The binder covers a stretch of strands and loops on a cupin domain-containing protein annotated as an (S)-ureidoglycine aminohydrolase. This surface is rich in aromatic side chains, with polar groups around them.

The target sequence: MVARRTRSQVQVQASSAKAAMKIVVQRNPAEDVLKAKGVRSWPTWGCGVSKFPWTYQENETCYVLEGDVIVTPNGGEPVQIKAGDMATFPAGMSCTWDVKAPINKHYNFH

The starting design, a 69-residue minibinder: QNFSREELEFREELFEQMEELLEKMQKEFEEENPGDDSDYVMDMKAMMNTMSMGIALLLHRTRKALRAQ

Here is the predicted structure of the unmutated complex.
């Protein structure tokens, strides 16, 4: 027997989860911060100028080596992330990636 | 799940080959469509990028499982 959920319960829970999901950015962290986390040992990923949707199934921390991207959580504010920035994306967040200049980044799922 | 070390190593190799092939496809696509921002080209880039990010996640999960062996 499948239990029914009311529309208002689903909408309230979705709104709360969406409001709590934020991208955390640290601008130009010092090299000792990168070393302590092992950032430069992480694998790399990149792409050219493009725009695509993404949903994080795990937390990701990345350090951008090159490029410029605007990441907009669904229903949230756009966040610019550029070379020298470290960003953490929470698991469960749906967003749009708008890559303005070809990106190359170290990344670590956690 | 009962994945052996050998099964995980096979999966890692498979995903690495998929990553390499996709990078080659992306390079060839850009060479065939330089500077093209039409809807078709941008949609193809978007699809290849989401595939690329997905392969990165699959590699991560496989490597994590190997470390747990």

The binder's second helix makes the main contacts, running from the target's Ser50 across Phe52 and Trp45 to Glu58 and Phe109. All structures and outcomes here come from computation, not experiment. Each round mutates the binder and compares it with the parent, the best design so far.

## Round 1: Asn49His and Arg61His

Is this variant predicted to bind more strongly? No, it appears to bind far more weakly. His49 keeps the asparagine's packing on the target's Cys47 and Phe52 and its hydrogen bond to Ser50. His61 trades a salt bridge with the target's Glu58 for a hydrogen bond and packing, while the binder's His60 loses its bond to that glutamate. Either mutation could be responsible.

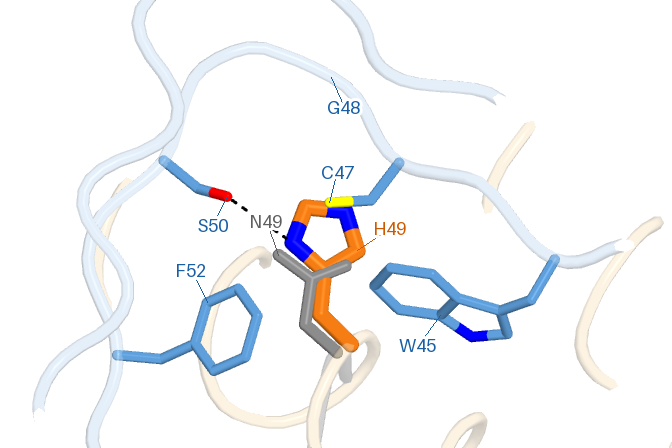
Asn49His near the target's Cys47, Ser50 and Phe52, with the old side chain gray, the new one orange and target residues blue. Dashes in these pictures mark polar contacts in a single prediction; only those that persist from model to model count as bonds in the text.

## Round 2: Arg61Gln

Is Arg61Gln a predicted improvement on the parent? No, it's on par. The neutral glutamine gives up the salt bridge and only grazes the target's Glu58, so that charge pair seems to contribute little. The parent stays.

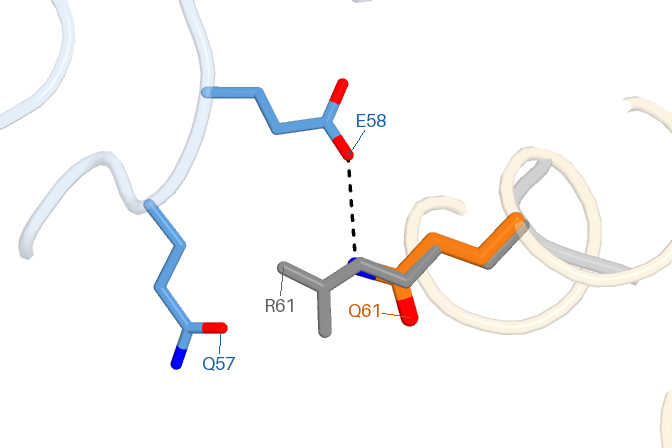
Arg61Gln beside the target's Gln57 and Glu58.

## Round 3: Lys45Arg and His60Arg

Is this pair likely to harm binding? Yes, the predicted harm is large. Arg45 rests on the target's Ser50, which the lysine only brushed. Arg60 stays on the target's Phe109 and reaches Pro43 and Asn108, but drops the hydrogen bond to Glu58. The binder's Thr50 and Leu57 also lose packing, so the longer side chains may unsettle the helix's fit.

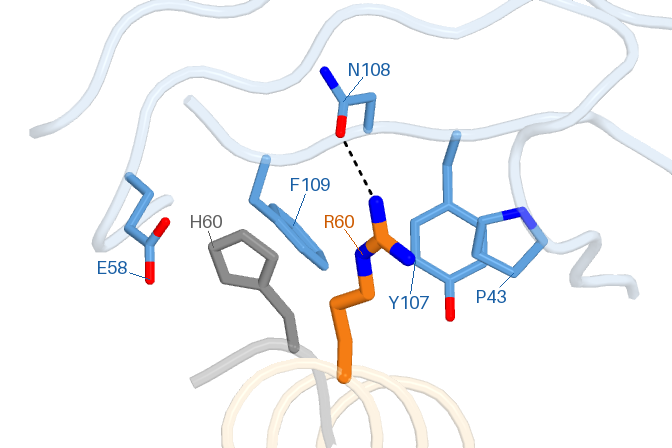
His60Arg among the target's Pro43, Glu58, Asn108 and Phe109.

## Round 4: Asn49Ala

Does Asn49Ala improve or worsen predicted binding? It improves it. Alanine loses the hydrogen bond to the target's Ser50 but still packs on Cys47 and Phe52. A small, nonpolar, helix-friendly residue probably suits this spot better than an amide that must shed water to fit. This variant becomes the parent.

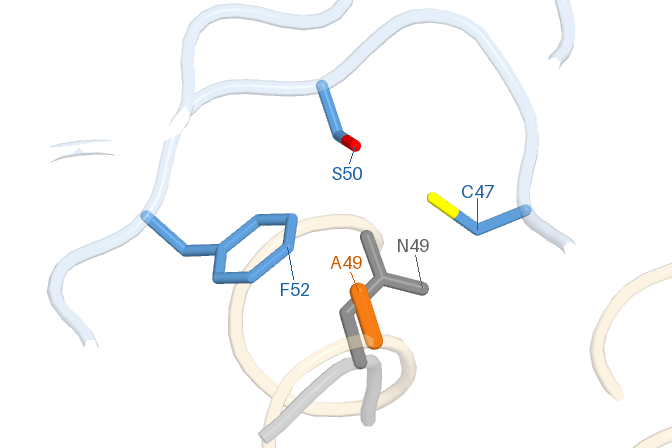
Asn49Ala against the target's Cys47, Ser50 and Phe52.

## Round 5: Ala49Ser and Met53Leu

How do these mutations change predicted affinity? They probably lower it. Ser49 restores the hydrogen bond to the target's Ser50. Leu53 keeps the methionine's contacts with the target's Trp45, Phe52 and Trp54 but misses Trp97, and the binder's Lys45 loses a bond to the backbone of the target's Val49. This round alone cannot divide the blame.

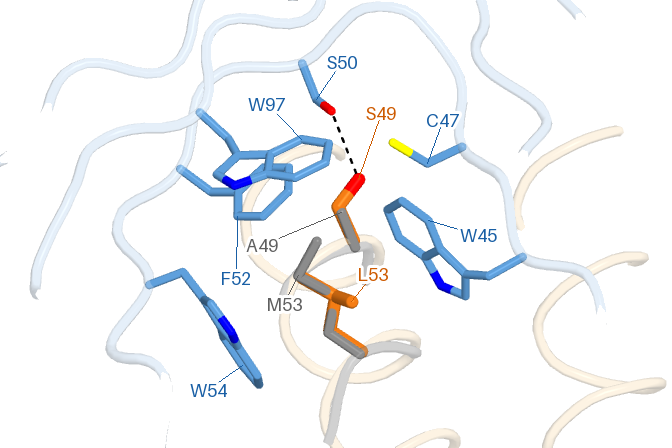
Ala49Ser and Met53Leu with the target's Trp45, Ser50, Phe52, Trp54 and Trp97.

## Round 6: Glu19Lys and Ala49Asn

Is this variant predicted to bind more tightly? No, it looks weaker. Binder position 19, on the first helix, has no lasting target contact with either side chain. Asn49 bonds to the target's Ser50 again, reversing round 4, which makes it the likelier cause.

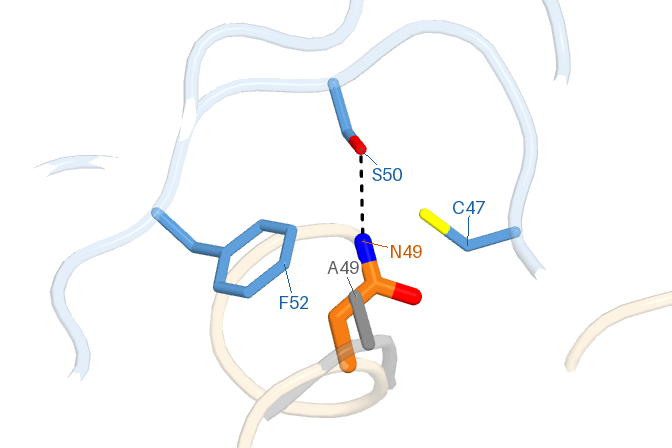
Ala49Asn beside the target's Cys47, Ser50 and Phe52.

## Round 7: Lys45Glu

Does Lys45Glu improve on the parent? No, the two are predicted to be level. The side chain's hydrogen bond moves from the target's Val49 backbone to that of Gly48. The binder's Gln26 and Glu30 gain bonds to the target's backbone, while its His60 loses the bond to Glu58. The gains and losses may cancel, and the parent stays.

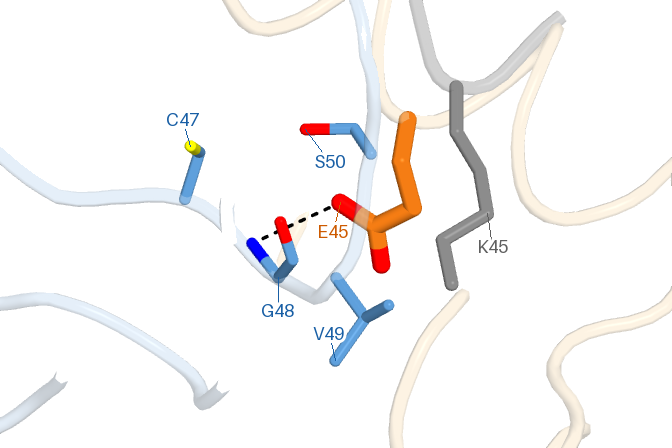
Lys45Glu near the target's Gly48, Val49 and Ser50.

## Round 8: Leu57Lys

Is Leu57Lys likely to be harmful? Yes, predicted binding falls. Leucine packs on the target's Gln57, Glu58 and Phe109. Lysine keeps Phe109 and hydrogen-bonds to Gln57, but forms no salt bridge with Glu58, which also loses its bond to the binder's His60. Nonpolar cover seems more useful here than a charge.

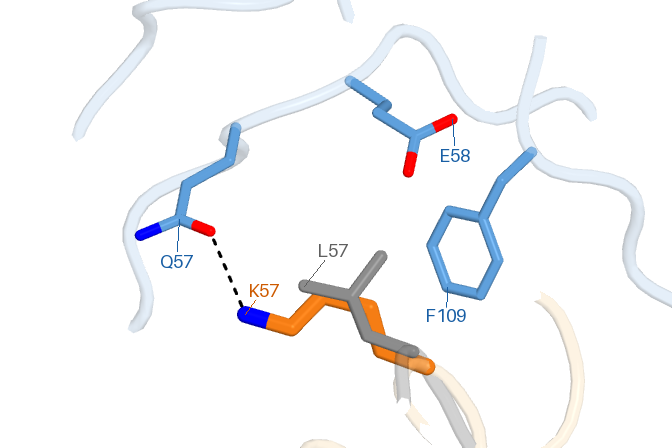
Leu57Lys among the target's Gln57, Glu58 and Phe109.

## Round 9: Lys45Trp and Met53Asp

Does this pair help or hurt in the model? It hurts binding badly. The new tryptophan swaps a bond to the target's Val49 backbone for packing on Cys47 and Gly48. Asp53 hydrogen-bonds to the target's Trp45 but loses Phe52 and Trp97. Burying a carboxylate among aromatic rings is a plausible cause, though the tryptophan may contribute.

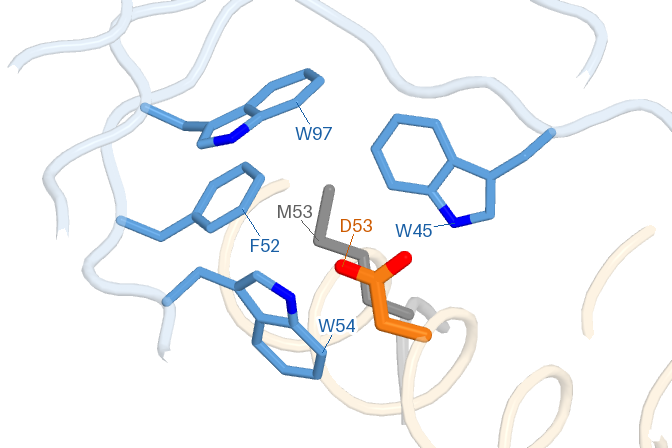
Met53Asp facing the target's Trp45, Phe52, Trp54 and Trp97.

## Round 10: Lys45Asn and Ala56Ile

What do these mutations do to predicted affinity? They probably raise it. Asn45 keeps the bond to the target's Val49 backbone and adds packing on Gly48. Where alanine touched only the target's Tyr107, Ile56 also reaches Trp45 and Phe109, plausibly filling space between the rings. The binder's Gln26 and Glu30 gain contacts too, although His60 loses its bond to the target's Glu58. The credit cannot be split, and both mutations pass into the new parent.

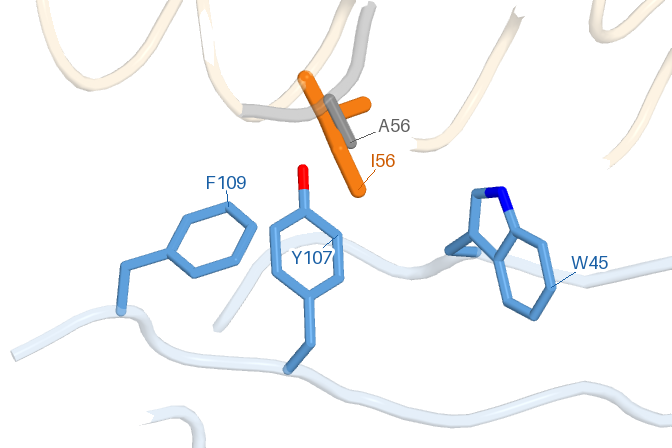
Ala56Ile among the target's Trp45, Tyr107 and Phe109.

## Round 11: Gln26Ile and Val41Trp

Is this variant predicted to bind more strongly? No, it appears weaker. Ile26, on the first helix, cannot make glutamine's hydrogen bond to the backbone of the target's Gly46. Trp41, like the valine before it, only skims the target's Val49. The lost bond may explain the drop, but the bulky tryptophan could also matter.

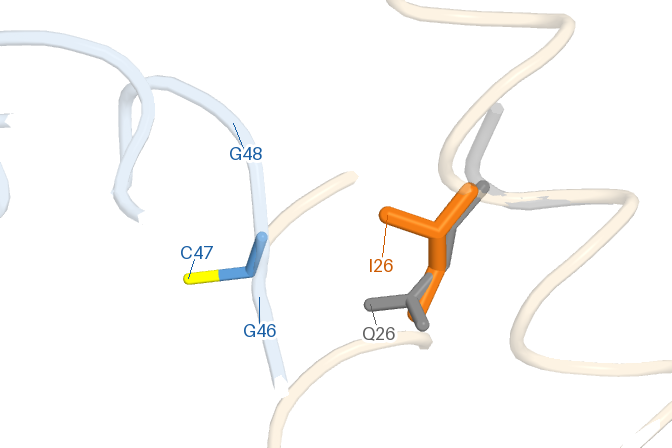
Gln26Ile beside the target's Gly46, Cys47 and Gly48.

## Round 12: Met53Leu

Is Met53Leu alone a predicted improvement? No, it's on par, and the parent stays. Leucine again misses the target's Trp97 while holding Trp45, Phe52 and Trp54. That loss seems affordable, which points toward Ala49Ser as the trouble in round 5, although the parent has since changed.

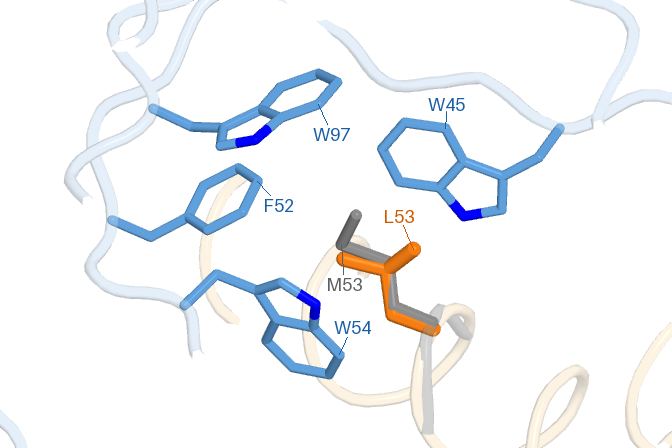
Met53Leu against the target's Trp45, Phe52, Trp54 and Trp97.

## Round 13: Arg61Ile

Is Arg61Ile likely to harm binding? No, it is predicted to be neutral. The parent's arginine hydrogen-bonds to the target's Gln57 and forms a salt bridge with Glu58, while isoleucine makes no lasting contact. Water may compete for these bonds, limiting their worth. Arginine is kept.

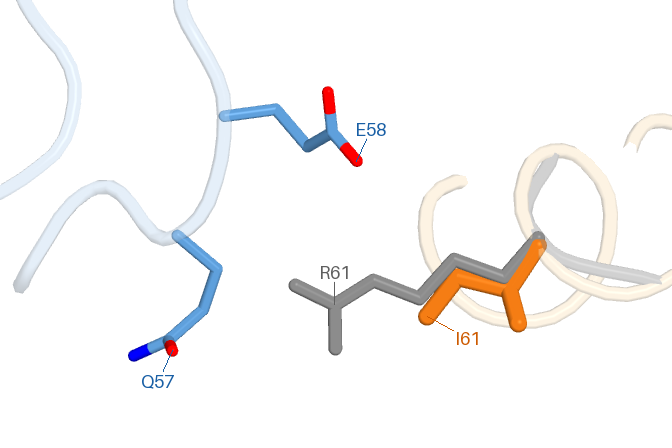
Arg61Ile near the target's Gln57 and Glu58.

## Round 14: Ala46Glu and Met53Val

Does this pair improve or worsen modelled binding? It worsens it. Glu46 packs on the target's Phe52 as alanine did, but brings a charge beside the ring. Val53 keeps the target's Trp45 and Trp54 while losing Trp97 and, unlike leucine, Phe52. Valine may be too short, or the glutamate unwelcome.

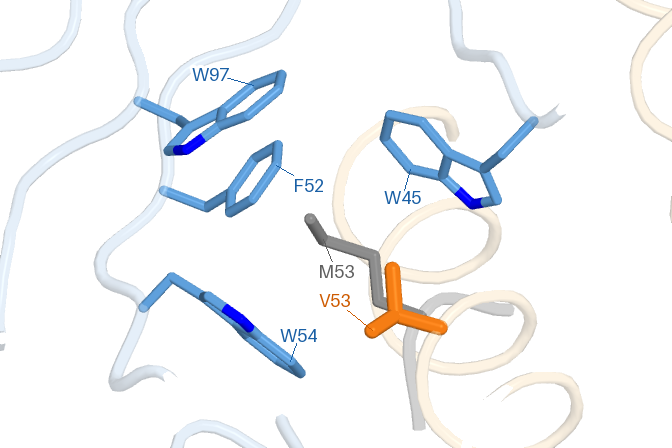
Met53Val with the target's Trp45, Phe52, Trp54 and Trp97.

## Round 15: Thr50Val

How does Thr50Val change predicted affinity? It probably leaves it unchanged. Valine, similar in shape to threonine, stays on the target's Phe52 but loses Trp54. The hydroxyl appears dispensable, though replacing it gains nothing, so the parent stays.

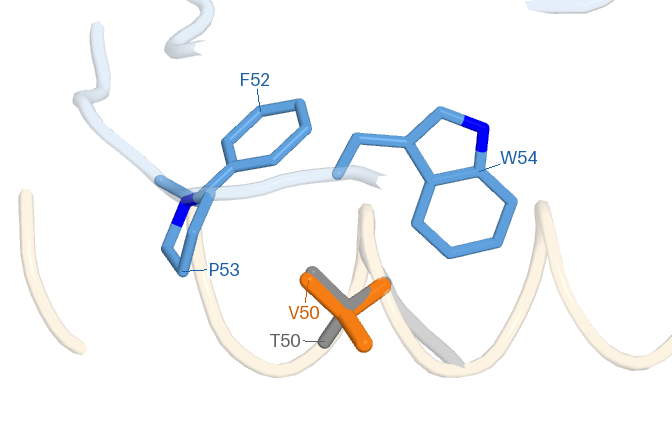
Thr50Val beside the target's Phe52, Pro53 and Trp54.

## Round 16: Phe15Leu and Arg61Leu

Is this variant predicted to bind more strongly? No, it appears comparable. Neither side chain at binder position 15, on the first helix, settles against the target. Leu61 gives up arginine's bonds to the target's Gln57 and Glu58 and just brushes the latter, again at little apparent cost.

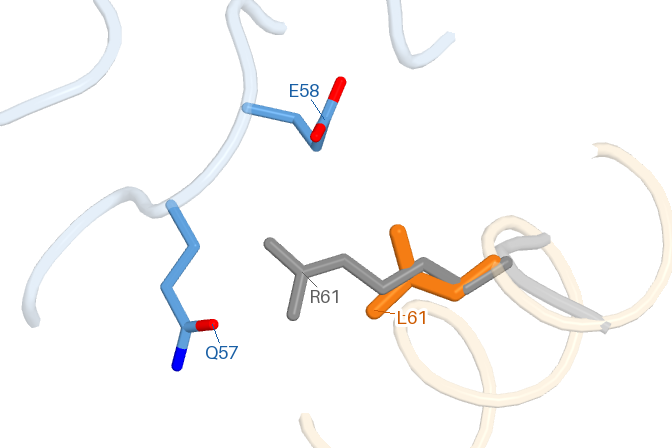
Arg61Leu near the target's Gln57 and Glu58.

## What this target wants

The best design is the parent from round 10, carrying Lys45Asn, Asn49Ala and Ala56Ile. It is predicted to bind far better than the start, with a confidently modelled interface.

Its sequence: QNFSREELEFREELFEQMEELLEKMQKEFEEENPGDDSDYVMDMNAMMATMSMGIILLLHRTRKALRAQ

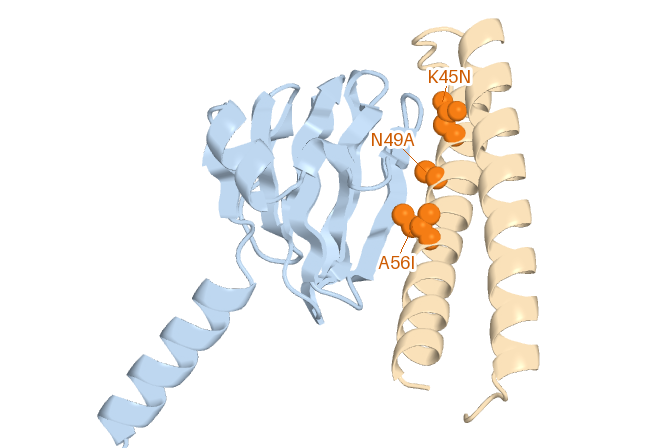
The final complex, with the target pale blue, the binder pale orange and side chains that differ from the start as orange spheres.

The predictions favor a nonpolar helix face fitted to the target's aromatic rings. At binder position 49, that means alanine against the target's Cys47 and Phe52; variants with asparagine, serine or histidine fare worse despite an added hydrogen bond. Position 53 takes methionine or leucine, both long enough to span the target's Trp45, Phe52 and Trp54. Leucine beats lysine at 57, and isoleucine at 56 is favored together with asparagine at 45.

Around this core, the predictions support keeping the binder's Gln26, Ala46 and His60, though each was only replaced alongside another mutation. Position 50 accepts threonine or valine, and 61 tolerates glutamine, isoleucine or leucine in place of arginine. The main things to avoid appear to be charges against the aromatic patch, a short side chain at 53, and polar bonds bought at the expense of a close nonpolar fit.